# Nanobody mutations against a Micavibrio DUF736 protein

The target is a DUF736 domain-containing protein from unclassified Micavibrio.

Target sequence: MSIIANMKKQENGSFEGKLKTATLNLHLKLQPIGDAEANDNKPDFRAKIGSFEAGAGWNKISDNQNPYISVQIDAPEFPNPIYANLVQKDDQYILIWSRQN

Starting nanobody, numbered sequentially rather than by an antibody scheme: QVQLVESGGGLVQAGGSLRLSCAASGSISSIELMGWYRQAPGKQRELVATINKRGSIKYADSVKGRFTISRDNAKNTVYLQMNSLKPEDTAVYYCRHIILERGVLENYWGQGTQVTVSS

The predicted pose of the binder on its target:
């Protein structure tokens, strides 16, 4: 639906970027949790806004067989959690938001 | 670094069979998906078959019943048995792996192997 961040992949497998929406301009980090287990229920990433533990990310493979990271973040000032997918487009990683029902 | 090497392509008459192999080498942590794609001249690359680490298989409709994907996890190798080949199967066949590395899913592609089916 909408791109809300451009993220840079770091050497350690983390992703960093600015979450920009109509009202938000926040520093977002996705940090790998470090376990290489194939557990769909267990998060693969911690999502941080600054120093705040805002949520999690999960490695996923789409029906089209493309890898992505499903991201969920929330904070007391958010009216609802933010659900977004981090996808690779060429050399870039973009965080794509869509409205959840 | 991970490298994928395809083998088993070649020229075959219609109705014939070929078996493709793709071995992954290098520092392999966890292979989440193995698969085969193909690209005919002037066309986009298309999925042929995939198998995930739990054994779930997906085939393109055009190859169902004729092609069989299999794997040997101990050798990090994926196979494609191609039976009842048709001229329409003529393409470069590419091996693909999705590998979990340092917490991130990474795509790896082979260099491709030519399959030519003559009528």
């Amino acid at each position: 639906m909408s791109i809300i961040a451009n993220m840079k992949k770091q050497e350690n497998g983390s992703f960093e970027g600015k979450l920009k929406t109509a009202t938000l301009n926040l520093h977002l980090k996705l940090q790998p949790i470090g376990d290489a287990e194939a557990n769909d229920n267990k998060p693969d990433f911690r999502a941080k806004i600054g120093s705040f533990e805002a949520g999690a990310g999960w490695n996923k493979i789409s029906d089209n067989q493309n890898p992505y990271i499903s991201v969920q973040i929330d904070a007391p000032e958010f009216p609802n959690p933010i659900y977004a997918n981090l996808v690779q487009k060429d050399d870039q990683y973009i965080l794509i938001w869509s409205r959840q029902n | 670094q991970v490298q994928l090497v395809e083998s088993g392509g070649g020229l075959v008459q219609a109705g014939g069979s070929l078996r493709l192999s793709c071995a992954a080498s290098g520092s392999i942590s966890s292979i989440e998906l193995m698969g085969w794609y193909r690209q005919a001249p002037g066309k986009q690359r298309e999925l042929v078959a995939t198998i995930n680490k739990r054994g779930s298989i997906k085939y393109a409709d055009s190859v169902k019943g004729r092609f069989t994907i299999s794997r040997d996890n101990a050798k990090n190798t994926v196979y494609l048995q191609m039976n009842s080949l048709k001229p329409e199967d003529t393409a470069v066949y590419y091996c693909r792996h999705i590998i979990l590395e340092r917490g991130v899913l990474e795509n790896y592609w082979g260099q491709g192997t030519q399959v030519t089916v003559s009528s």

Every structure and outcome here is a computer prediction, and nothing was measured in a laboratory.

Design 1. L33Y/R96Y/L105T changes the binder's Leu33 in CDR1, which rests on target Gln65, and two CDR3 residues: Arg96, hydrogen-bonded to the Gln65 backbone, and Leu105, packed against target Asn59, Ile61 and Pro67. The design comes out far behind the starting nanobody in the prediction. It has no reliable placement on the target, and no single mutation can be blamed.

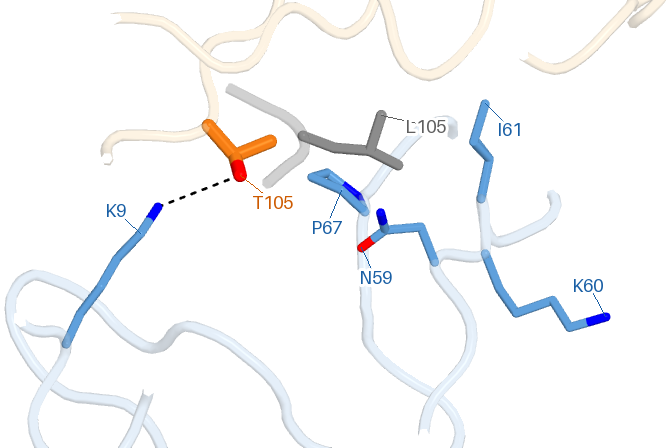
L105T near target Asn59, Ile61 and Pro67, with the old side chain gray, the new one orange and target residues blue. Here and below, any dashes link polar atoms that lie close in one sampled model; the description keeps to bonds found in a majority of the models.

Design 2. L105V alone shortens the binder side chain lying on target Asn59, Ile61 and Pro67. This is predicted to destabilize the complex severely, leaving the binding mode uncertain. Valine is still hydrophobic, so the likely problem is its shorter reach or its branching next to the backbone.

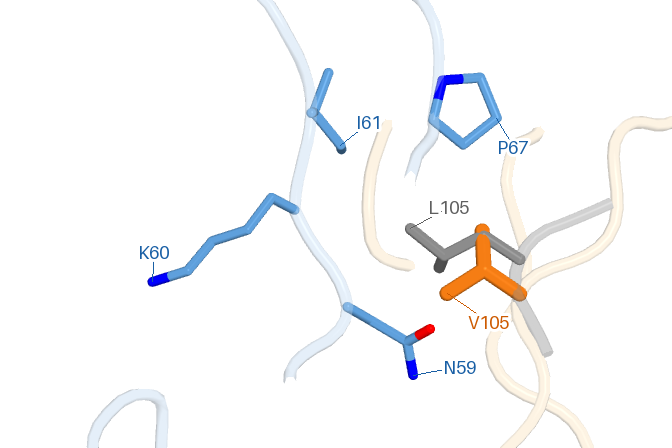
L105V beside target Asn59, Lys60, Ile61 and Pro67.

Design 3. L33Y/K53F/L105F puts aromatic rings in place of Leu33, Leu105 and CDR2 Lys53, which only grazes target Ala38. The prediction puts it far behind the start. No dependable complex emerges. The rings may be too bulky, but their effects cannot be separated.

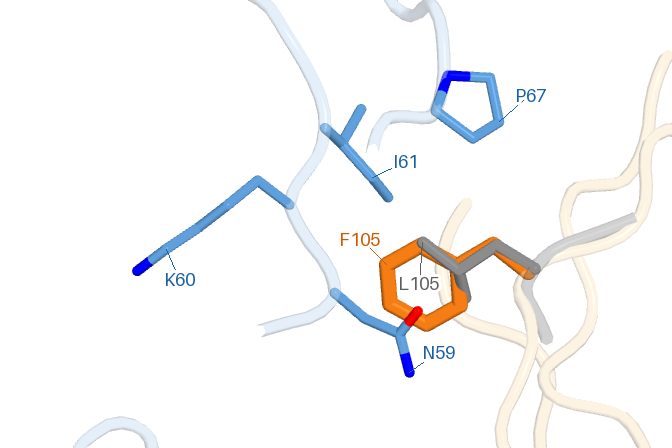
L105F with target Asn59, Lys60, Ile61 and Pro67.

Design 4. L105I offers target Asn59, Ile61 and Pro67 an isomer of the original leucine. Strong destabilization is predicted, and the nanobody again lacks a convincing placement. Since size and hydrophobicity are preserved, shape probably matters: isoleucine, like valine, branches at the beta carbon, while leucine branches farther out.

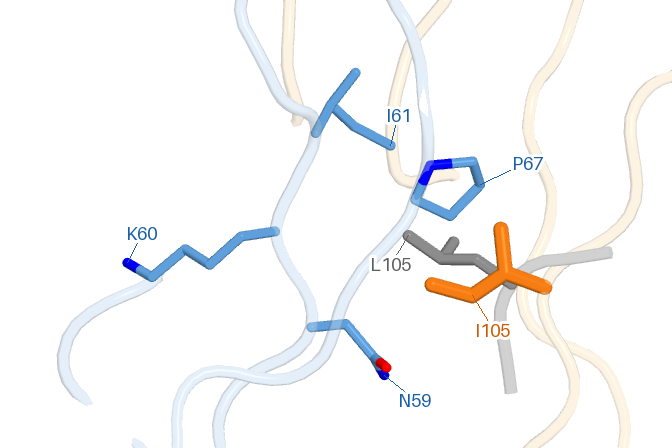
L105I next to target Asn59, Ile61 and Pro67.

Design 5. G103N adds a side chain to a CDR3 glycine whose backbone hydrogen-bonds to target Asn59. It comes out about level in the prediction, so the start remains the current lead. Asn103 keeps that bond and adds one to the backbone of target Asp44. An extra hydrogen bond need not help, perhaps because both partners must give up water to form it.

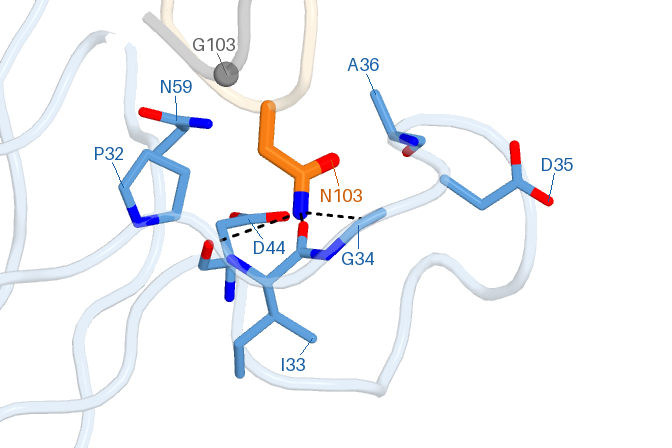
G103N among target Pro32, Ala36, Asp44 and Asn59.

Design 6. V104P replaces the CDR3 valine that sits against target Gly13, Phe15 and Phe45. The mutation is predicted to stabilize the complex greatly, and this design becomes the current lead. Pro104 keeps those contacts and also reaches target Lys9. Binder Arg102 now leans on target Asn12 and the Leu105 backbone hydrogen-bonds to Asn59, although binder Lys58 loses its bond to the target Asp63 backbone. Proline's ring suits aromatic neighbors and restricts the backbone, so it plausibly holds the loop in a shape that fits.

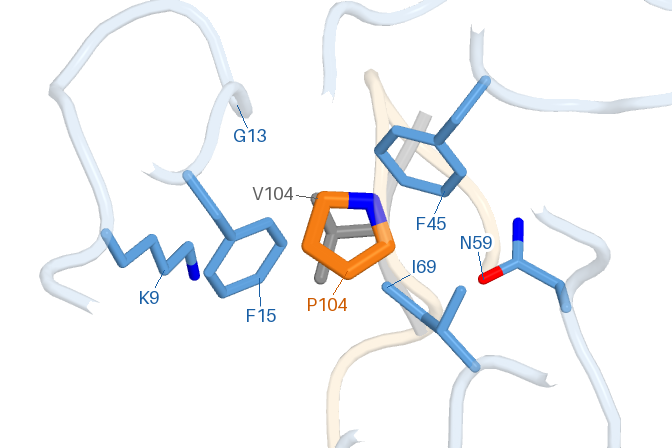
V104P with target Lys9, Gly13, Phe15 and Phe45.

Design 7. I98H/G103Q/P104N makes three CDR3 positions polar: Ile98, which lies on target Ile61 and Pro67, Gly103 beside target Asn59, and Pro104 on the phenylalanine patch. It falls far behind the current lead in the prediction. With no trustworthy pose to inspect, one can only suspect that polar groups cover these hydrophobic surfaces poorly.

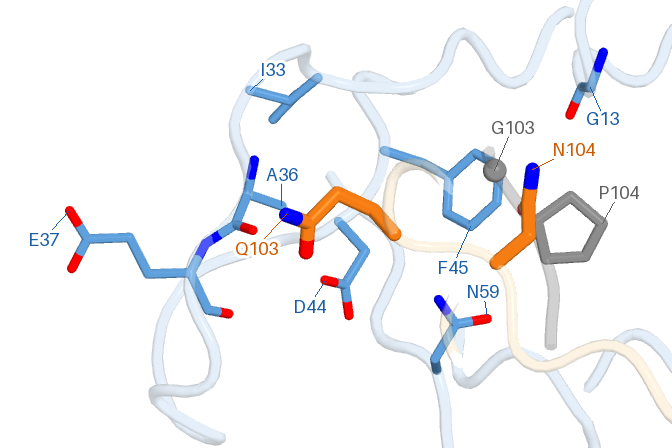
P104N and G103Q laid onto the earlier design's pose, near target Gly13, Asp44, Phe45 and Asn59.

Design 8. E32N removes the charge from a CDR1 glutamate that just brushes target Ile61. A large destabilization is predicted. Asn32 brushes Ile61 in the same way, so the contacts do not explain the result.

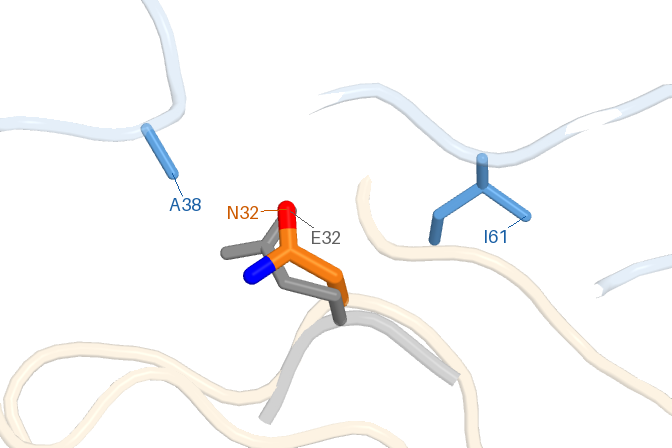
E32N near target Ala38 and Ile61.

Design 9. E32N/N52D/L100K combines the same Glu32 mutation with changes at CDR2 Asn52, which has no steady target contact, and CDR3 Leu100, which grazes target Asn59. This design comes out ahead in the prediction and becomes the current lead, carrying all three mutations along with Pro104. Lys100 forms a salt bridge with target Asp44 and binder Lys53 gains one with target Asp40, while Leu105 loses touch with Pro67. Asn32 still only brushes Ile61, and Asp52 has no steady partner. Charge pairing is a plausible explanation, but no variant isolates L100K. Note that a mutation unfavorable alone can belong to a favorable combination.

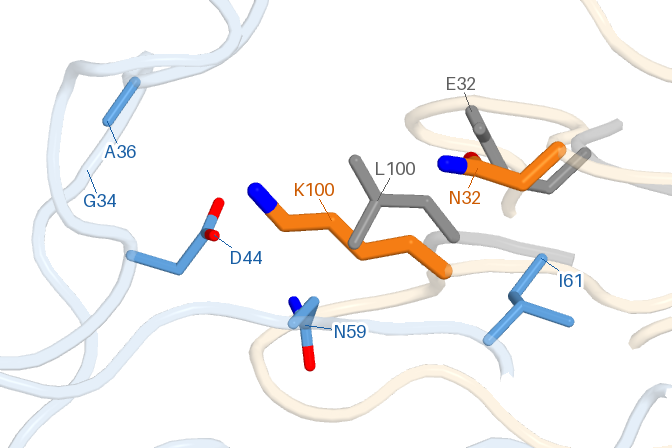
L100K and E32N with target Asp44, Asn59 and Ile61.

Design 10. G103I puts a branched hydrophobic side chain on the residue whose backbone bonds to target Asn59. The complex is predicted to be much less stable, and no clear binding mode remains. Asparagine was tolerated here in the starting nanobody, so the loop may need backbone angles that glycine and asparagine adopt more easily than isoleucine.

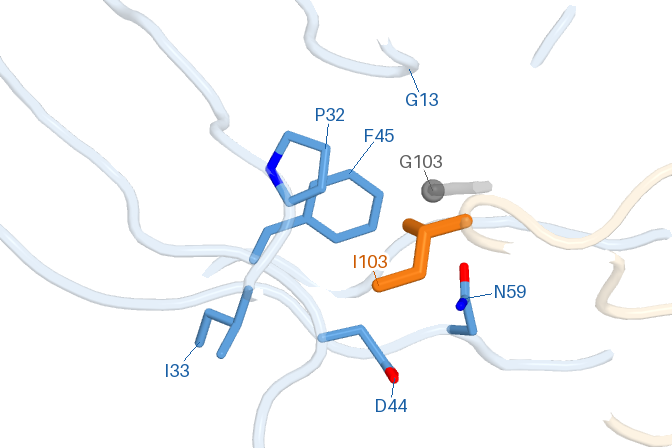
G103I near target Pro32, Asp44, Phe45 and Asn59.

Design 11. N32Y/P104L/E106Q alters Asn32 near target Ile61, Pro104 on the phenylalanine patch, and CDR3 Glu106, which forms a salt bridge with target Lys9. In the prediction it trails the current lead by a wide margin. Tyr32 makes only glancing contacts, Leu104 keeps Lys9 and Phe15 but loses Gly13 and Phe45, and neutral Gln106 hardly reaches Lys9. The Arg102 contact and Leu105 backbone bond that arrived with proline disappear, as does binder Thr50's packing on target Gln65. Restored contacts from Lys58 to Asp63 and Leu105 to Pro67 apparently do not compensate.

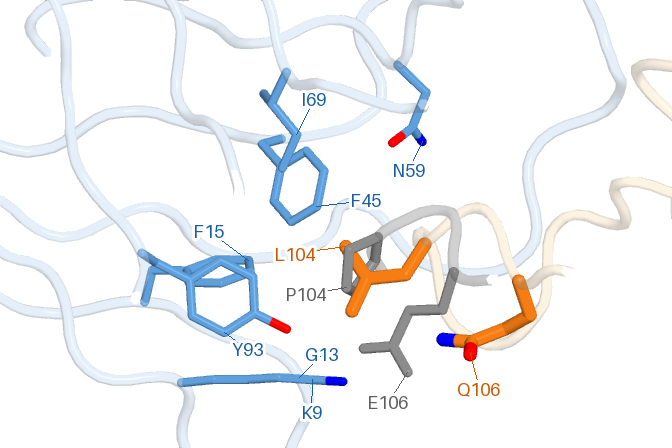
P104L and E106Q with target Lys9, Gly13, Phe15 and Phe45.

Design 12. R96Y/G103R/P104F changes Arg96, bonded to the target Gln65 backbone, and enlarges Gly103 and Pro104, which meet target Asn59 and the phenylalanine patch. Together they are predicted to destabilize the complex markedly. Tyr96 retains a bond to Gln65, but Arg103 trades the Asn59 bond for packing on target Pro32, and Phe104 misses Phe15. Binder Ile98 gains target Asn66 while Arg102 leaves Asn12. The bulkier loop tip probably seats differently.

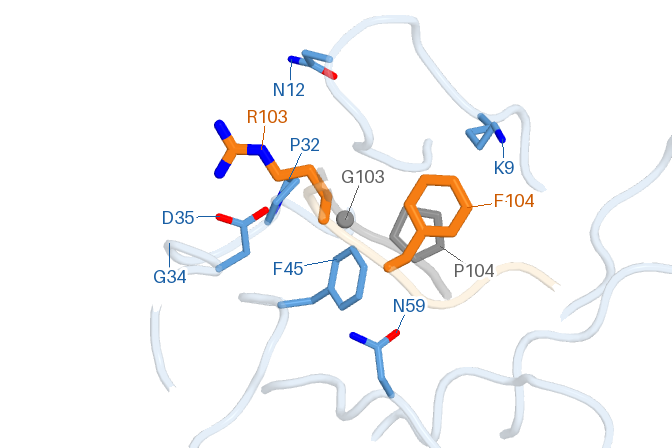
G103R and P104F among target Lys9, Pro32, Phe45 and Asn59.

Design 13. N32Q/E101L/P104V lengthens Asn32 near target Ile61, replaces CDR3 Glu101, which has no steady partner, and returns Pro104 to valine. It comes out well behind in the prediction. Gln32 and Leu101 add no contacts, and Val104 touches target Gly13 and Pro32 but neither phenylalanine. Leu105 regains Pro67 but loses Ile61 and its backbone bond to Asn59, while Arg102 leaves Asn12 and Lys58 returns to Asp63. Much of this reverses design 6, making the loss of proline a likely contributor.

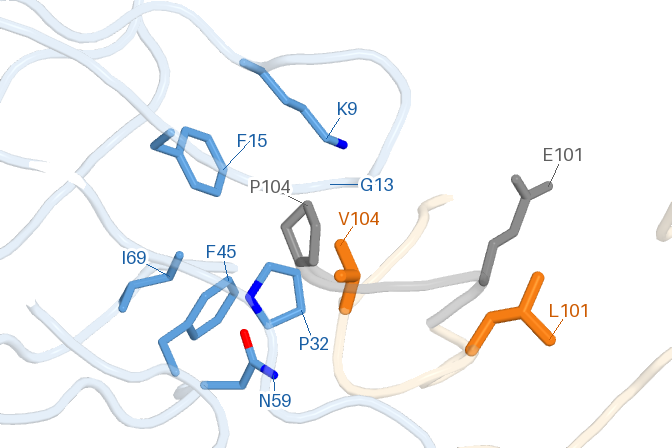
P104V and E101L with target Gly13, Phe15, Pro32 and Phe45.

Design 14. N32L/I98L/G103V places aliphatic side chains at Asn32 near target Ile61, Ile98 on Ile61 and Pro67, and Gly103 beside target Asn59. The predicted result is a far less stable complex. Its geometry is unresolved. Valine at 103 is beta-branched like the isoleucine of design 10, though the other mutations may also matter.

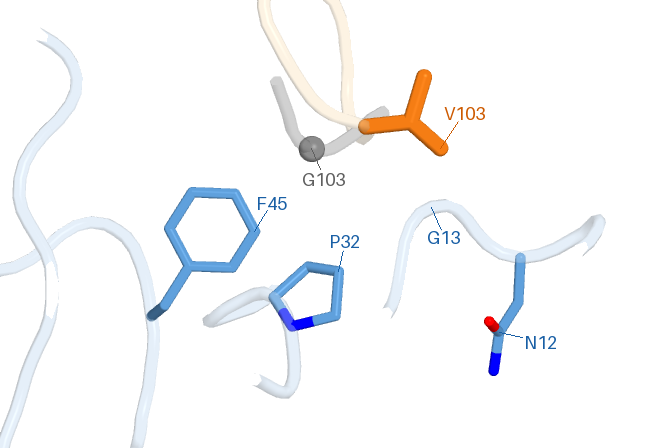
G103V near target Asn12, Gly13, Pro32 and Phe45.

Design 15. K100D/P104V/N107E reverses the charge paired with target Asp44, removes the proline from the phenylalanine patch, and changes CDR3 Asn107, which rests on target Pro67. The prediction leaves it far behind the current lead. Asp100 has no steady contact, as expected if Asp44 repels it. Val104 touches Gly13, Pro32 and Phe45, and Glu107 only skims target Asn66. Binder Ile98 loses Ile61, and the Arg102 contact and Leu105 backbone bond vanish again. Gains around target Gln65, Asn66 and Pro67 seem insufficient to offset this.

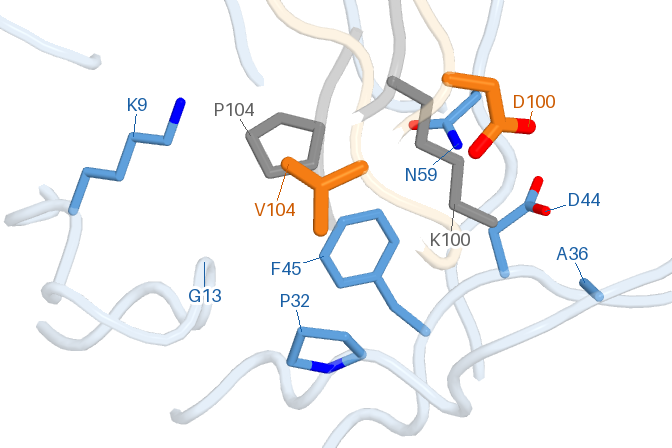
P104V and K100D with target Gly13, Pro32, Asp44 and Phe45.

Design 16. S56T adds a methyl group to a CDR2 serine with no steady target contact. Predicted stability is essentially unchanged, and the mutation is not kept. Thr56 also stays clear of the target, which probably explains the tolerance.

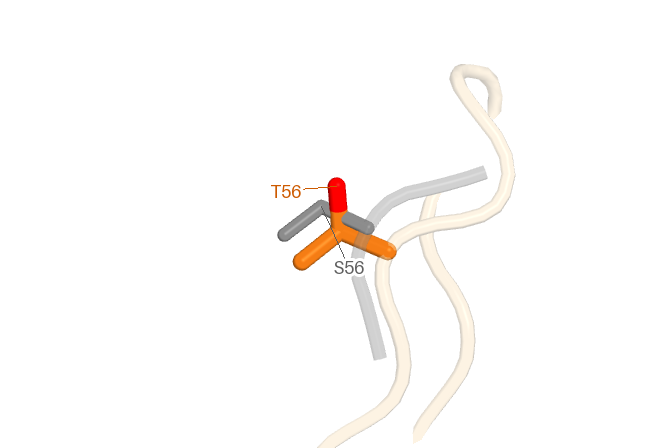
S56T, with no target residue close enough to be drawn.

The best design overall is design 9, carrying E32N/N52D/L100K/V104P. It comes out far ahead of the start in the prediction, although its modelled interface is only moderately confident.

Final sequence: QVQLVESGGGLVQAGGSLRLSCAASGSISSINLMGWYRQAPGKQRELVATIDKRGSIKYADSVKGRFTISRDNAKNTVYLQMNSLKPEDTAVYYCRHIIKERGPLENYWGQGTQVTVSS

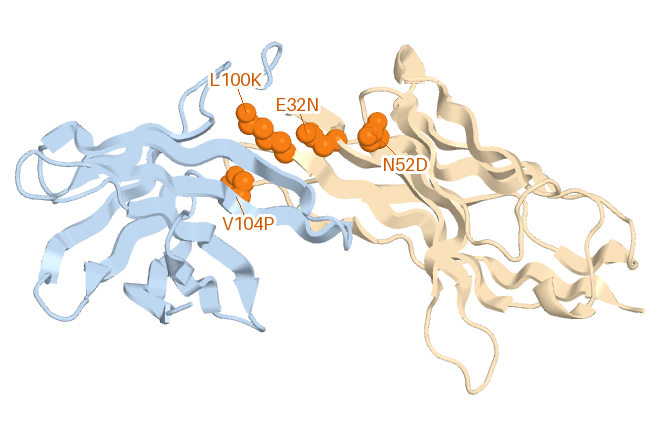
The final complex, with the target pale blue, the binder pale orange and side chains that differ from the start as orange spheres.

The predictions favor a precisely shaped CDR3 against this target. Its core is proline at binder position 104, on target Lys9, Gly13, Phe15 and Phe45, and leucine at 105, on target Asn59 and Ile61. Glycine at 103 supplies a backbone bond to Asn59, and asparagine was tolerated there in the starting nanobody.

Around that core, the favored model pairs opposite charges: binder Lys100 with target Asp44, Lys53 and Arg54 with Asp40, and Glu106 with Lys9. Binder Ile98 covers target Ile61 and Pro67, Asn107 also rests on Pro67, Arg102 meets Glu11 and Asn12, and Leu33, Thr50 and Arg96 hold Gln65. None of these supporting residues was mutated alone, so their individual value is less certain.

The predictions argue against beta-branched side chains at 103 and 105, against giving up Pro104, and against making E32N by itself. More tentatively, they disfavor a negative charge facing target Asp44.